# Editing a minibinder against a Nonomuraea HU protein

Target, an HU family DNA-binding protein from Nonomuraea: MTQKTKRTKADVAAALSMPTTTLNALLDYIKAEVAAGNEVQFKGFGTFKPILSAARDVRVPSTEETVRAEAKFRPKFDAGTGFKAAVAELAP

Starting binder, 63 residues: HLDENDPAGRAALLRRAERVAIFSILILEFLKDAPDDKDTIKDKEFARDALNIAIDVIKRLKS

The binder began as two helices joined by a loop. It covered a hydrophobic stretch of the target, including strand residues Phe42, Phe45, Phe48 and Phe77 and helical residues Val12, Phe83 and Leu90, with charged groups such as Arg7, Arg74, Lys76 and Glu89 nearby. Every structure and every gain, loss or tie described here is a computational estimate rather than a measurement. Edits always refer to the binder.

## 1. Mutant L13I, A17D, P35S, K62Y

The binder with these edits was predicted to fall far short of the starting design, the initial running best. No reliable pose emerged. Binder Ala17 had rested on target Leu90, an awkward neighbor for aspartate, and Lys62 had hydrogen-bonded to target Ala15's backbone, but no single edit could be blamed.

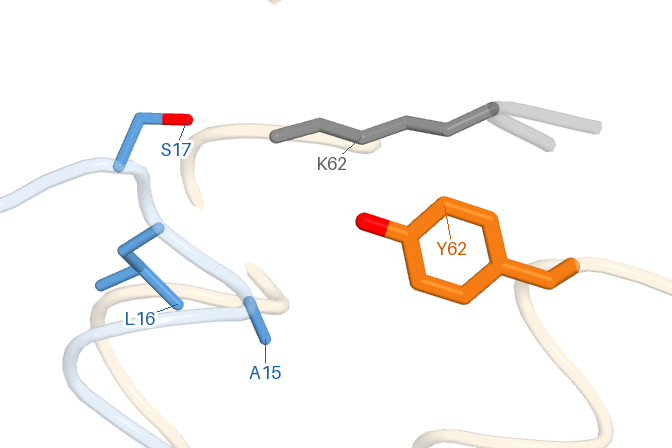
K62Y, overlaid on the earlier pose, near target Ala15, Leu16 and Ser17, with the old side chain gray, the new one orange and target residues blue. Only one of the repeated predictions is pictured each time, with dashes for its possible hydrogen bonds; the description keeps to bonds found in a majority of the models.

## 2. Mutant F23I, D43N, V57A, S63Q

Predicted affinity improved, and this became the running best. In the first helix, Ile23 kept phenylalanine's contacts with target Phe42 and Phe45. In the second, Asn43 traded a salt bridge with target Lys76 for a hydrogen bond to Phe77's backbone, while binder Asp39 took over the bridge. Positions 57 and 63 had little or no target contact. The credit belonged to the set.

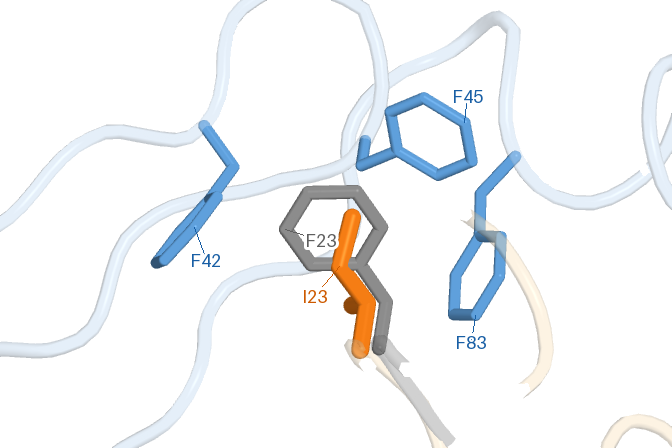
F23I beside target Phe42, Phe45 and Phe83.

## 3. Mutant L13V

L13V weakened predicted binding. Binder Leu13 had grazed target Glu89 and Leu90, whereas the shorter valine reached only Leu90. Binder Arg48 and Arg60 also lost hydrogen bonds to the target backbone, suggesting a small shift in the pose.

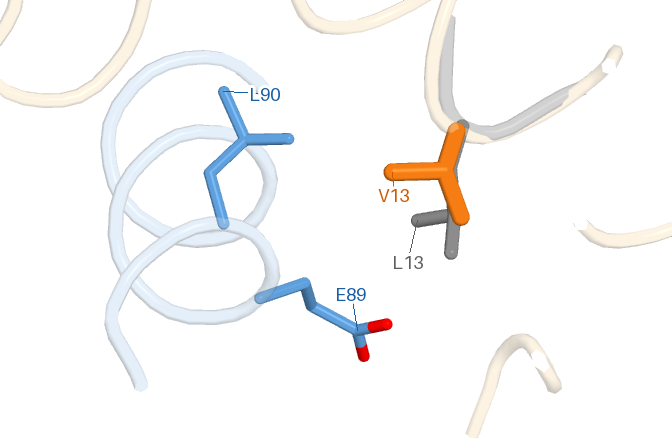
L13V near target Glu89 and Leu90.

## 4. Mutant R16P, I22M, F30K, N52E

This binder was predicted to underperform the running best badly, and its placement was uncertain. Proline tends to break helices, and lysine is a poor substitute for binder Phe30, which had nestled among target Ile30, Val34, Phe48, Pro75 and Lys76. Either could have contributed.

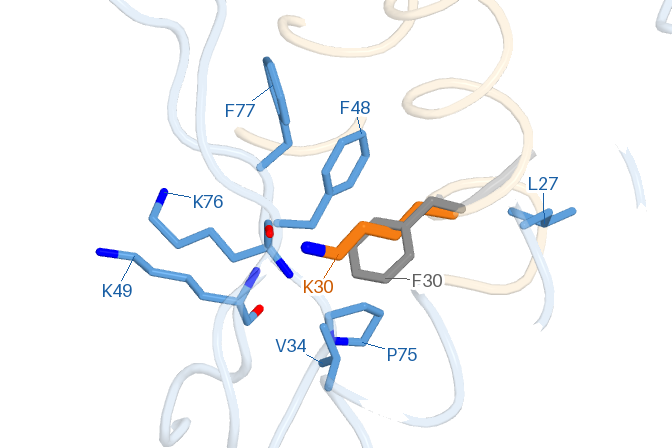
F30K, overlaid on the earlier pose, among target Val34, Phe48, Pro75 and Lys76.

## 5. Mutant R16M, A21F, I27L, A54D

Predicted affinity declined steeply, again without a dependable pose. Binder Ile27 had lain against target Phe48, Phe77 and Phe83, where leucine's different branching might fit poorly. A21F added bulk near target Val12, and A54D put charge near target Leu90. The cause remained unresolved.

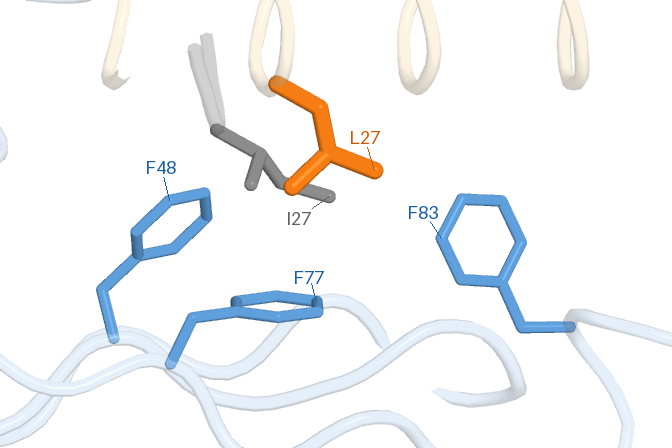
I27L, overlaid on the earlier pose, beside target Phe48, Phe77 and Phe83.

## 6. Mutant L13V, I25V, K59Q, K62I

These edits weakened modelled binding. Binder Val25 no longer reached target Thr8, and Ile62 could not replace lysine's hydrogen bond to target Ala15. Gln59 removed a positive charge beside target Arg7, but any benefit was masked. L13V had already been unfavorable alone.

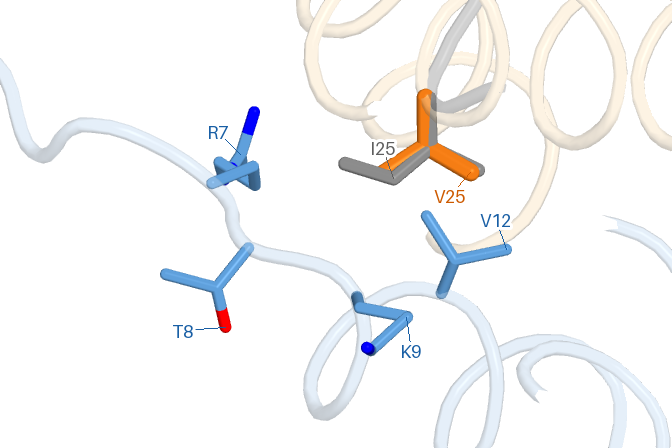
I25V near target Arg7, Thr8, Lys9 and Val12.

## 7. Mutant I23V, D49V

The binder with these edits roughly matched the running best in predicted affinity and was not kept. Binder Val23 still reached target Phe42 and Phe45, and position 49 had no lasting contact before or after. A smaller branched side chain apparently sufficed at 23.

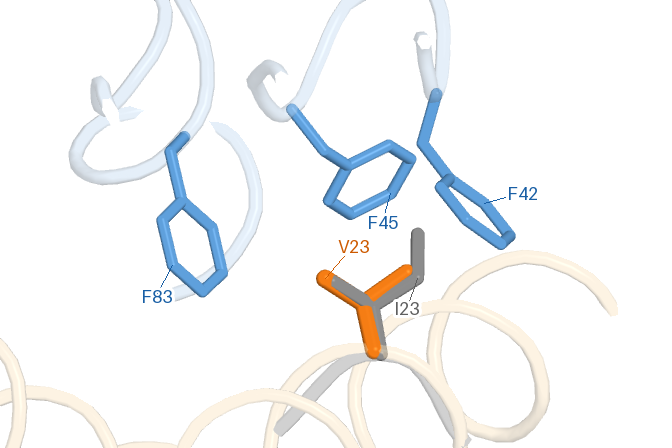
I23V beside target Phe42, Phe45 and Phe83.

## 8. Mutant R16L

Predicted affinity rose, making this the running best. Binder Arg16 had touched target Ala86 and Leu90 and formed a salt bridge with Glu89. Leucine gave up the bridge but lay against all three. Exposed salt bridges often contribute little because water competes for both charges, so a compact hydrophobic side chain plausibly served this patch better.

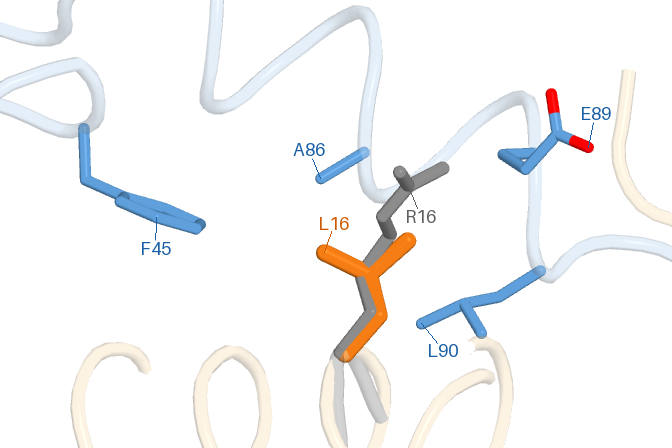
R16L near target Ala86, Glu89 and Leu90.

## 9. Mutant V20L, A21F

This pair sharply weakened predicted binding. Binder Leu20 extended from target Leu90 to Phe83, Ala86 and Val87, and Phe21 pressed against target Val12, Ala15 and Leu16. Yet binder Arg48 lost its hold on target Lys6 and Arg7. The added bulk may have disturbed how the helices sat.

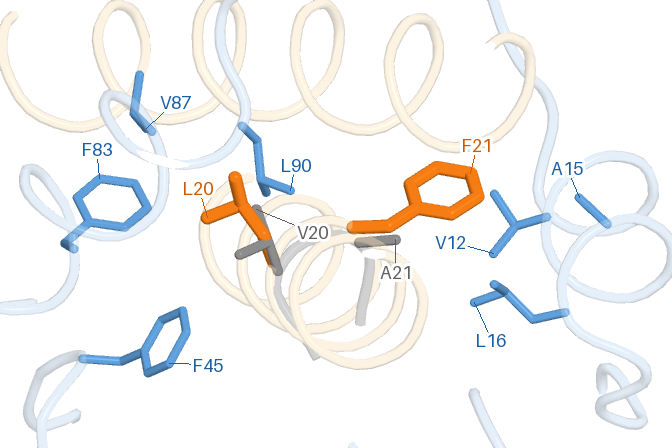
V20L and A21F near target Val12, Leu16, Phe83, Val87 and Leu90.

## 10. Mutant I25M, L31F

This binder was predicted to underperform the running best. Binder Met25 lost isoleucine's contact with target Leu23. Phe31 reached beyond target Pro75 to Lys76 and Phe77, but binder Phe30 and Asp39 both lost touch with Lys76, perhaps displaced by the new ring.

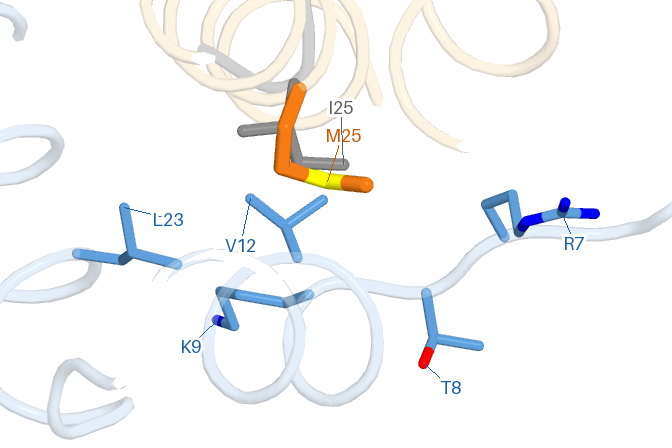
I25M near target Thr8, Lys9, Val12 and Leu23.

## 11. Mutant I27V, D37E

Computed affinity improved, and the pair entered the running best. Binder Val27 kept target Phe48 and Phe77 while releasing Phe83. In the loop, Glu37 lay against target Arg74 instead of forming aspartate's salt bridge, and Arg74 gained a bridge to binder Asp39 and a hydrogen bond to Thr40. That network may have helped, though neither edit was tested alone.

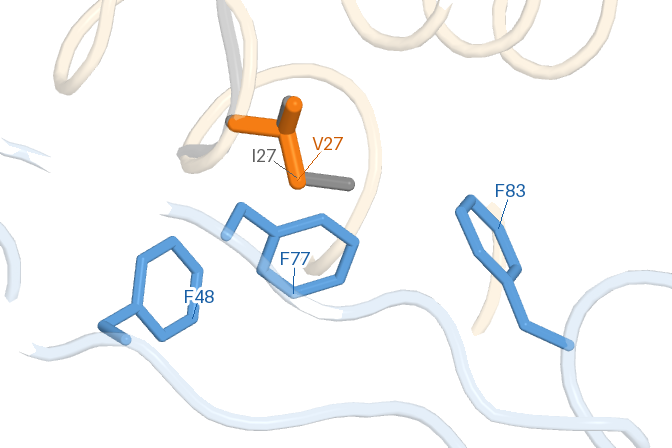
I27V beside target Phe48, Phe77 and Phe83.

## 12. Mutant A21F

A21F alone weakened predicted binding. Alanine had brushed target Val12 and Leu16, but the ring found no stable partner, and binder Ile25 lost target Thr8 and Lys9. With mutants 5 and 9, this suggested that position 21 had little room for an aromatic ring.

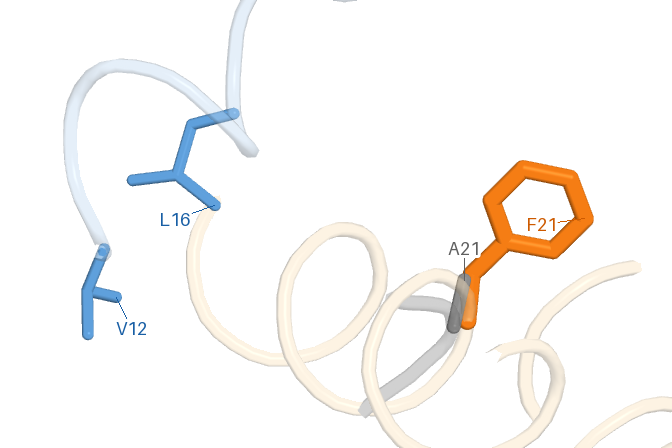
A21F near target Val12 and Leu16.

## 13. Mutant I23M, E37D

This binder was predicted to trail the running best. Binder Met23 added target Phe48 and Phe77 to isoleucine's partners. Asp37 regained its bridge with target Arg74, while binder Asp39 and Thr40 lost theirs bonds to that residue. This fitted a role for the loop network, although methionine could also have been responsible.

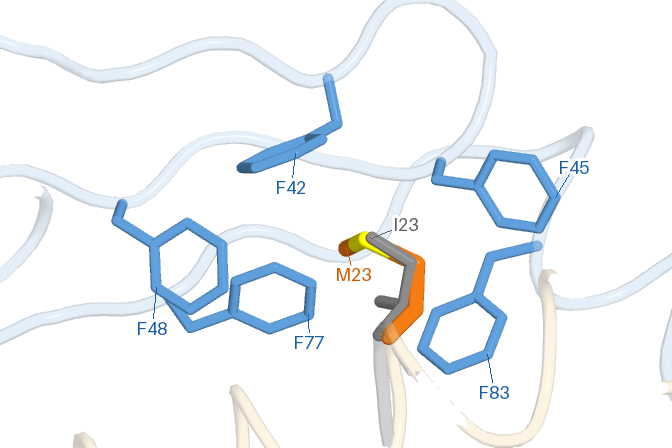
I23M among target Phe42, Phe45, Phe48, Phe77 and Phe83.

## 14. Mutant A17L, L26I, E29Q, L31Y

Predicted affinity dropped heavily. Binder Ile26 lost target Ile30, Gln29 kept glutamate's partners, and Tyr31 moved from target Pro75 to Lys76 and Phe77. Leu17 stayed on target Leu90, but binder Leu16 lost Glu89 and Leu90, hinting at crowding.

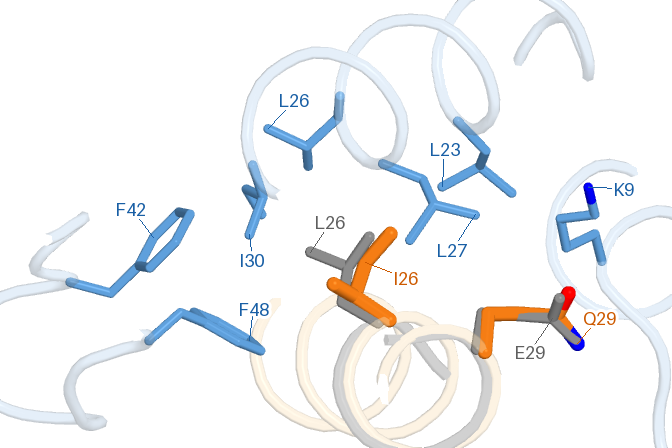
L26I and E29Q near target Lys9, Leu26, Leu27, Ile30 and Phe48.

## 15. Mutant L2H, L16K, D39H, F46E

These edits greatly weakened modelled binding. Binder Lys16 formed a salt bridge with target Glu89 but left Leu90, and His39 lost the bridges to target Arg74 and Lys76. Glu46 abandoned phenylalanine's contacts with target Phe83, Lys84 and Val87. Both hydrophobic cover and charge pairing probably suffered.

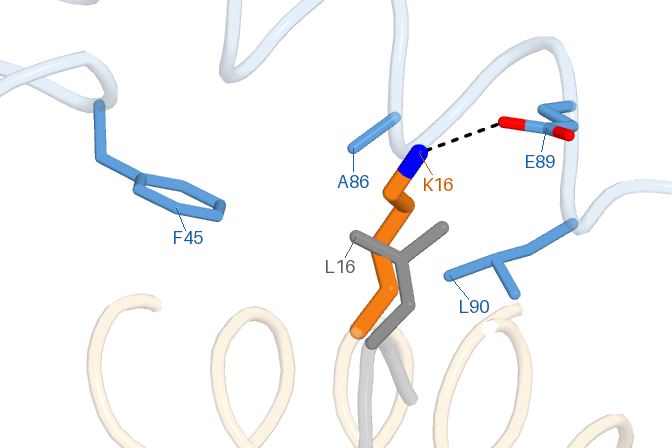
L16K near target Ala86, Glu89 and Leu90.

## 16. Mutant A17V, F30Y

This binder was predicted to fall far below the running best. Binder Tyr30 kept phenylalanine's partners and added hydrogen bonds to the backbone of target Lys49 and Lys76, which might not repay the cost of burying a hydroxyl. Val17 still touched target Leu90, but binder Leu16 lost Glu89 and Leu90, as in mutant 14, which also enlarged Ala17.

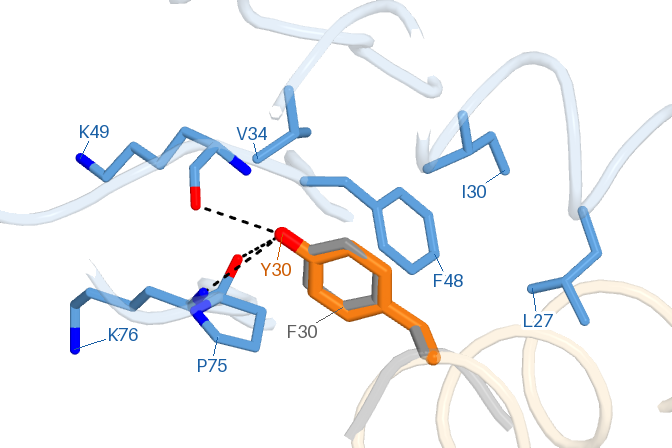
F30Y among target Ile30, Val34, Phe48, Lys49, Pro75 and Lys76.

## 17. Mutant I22V

I22V left predicted binding essentially unchanged and was not kept. Binder Ile22 had rested on target Leu16, while valine only skimmed target Leu16, Leu23 and Leu26. That packing apparently contributed little.

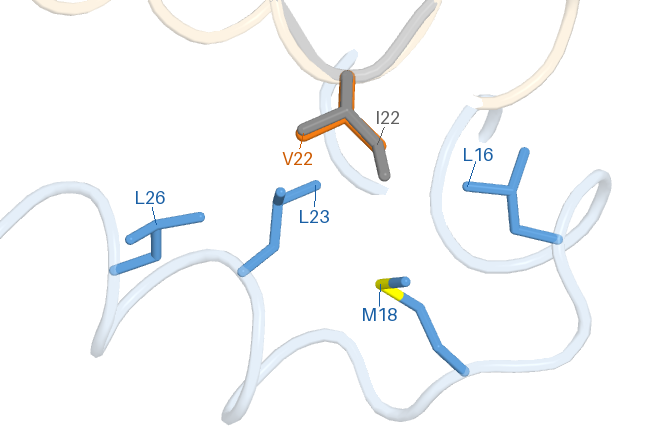
I22V near target Leu16, Met18, Leu23 and Leu26.

## What this target wants

The best design was mutant 11, carrying R16L, F23I, I27V, D37E, D43N, V57A and S63Q. It had a confidently modelled interface and was predicted to bind far better than the start.

Final binder: HLDENDPAGRAALLRLAERVAIISILVLEFLKDAPDEKDTIKNKEFARDALNIAIDAIKRLKQ

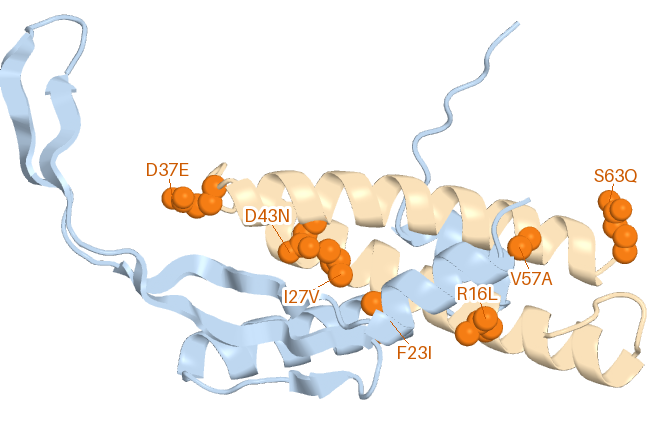
The final complex, with the target pale blue, the binder pale orange and side chains that differ from the start as orange spheres.

The predictions favored a hydrophobic first helix with modest side chains. On the binder, that meant leucine at 16 against target Ala86 and Leu90, and branched residues at 23 and 27 against the target's phenylalanines. Binder Ile25, Leu26, Phe30 and Phe46 supplied further packing. Around this core, the favored design placed Glu37, Asp39 and Thr40 by target Arg74, Asp39 also by Lys76, and Asn43 on the backbone of Phe77.

The predictions argued against phenylalanine at binder position 21 and valine at 13. Less certainly, since these came in combinations, they disfavored enlarging 17, 20 or 31 and putting polar groups at 30 or 46. Extra contacts at an edited residue often came with losses elsewhere, so the whole interface was the better guide.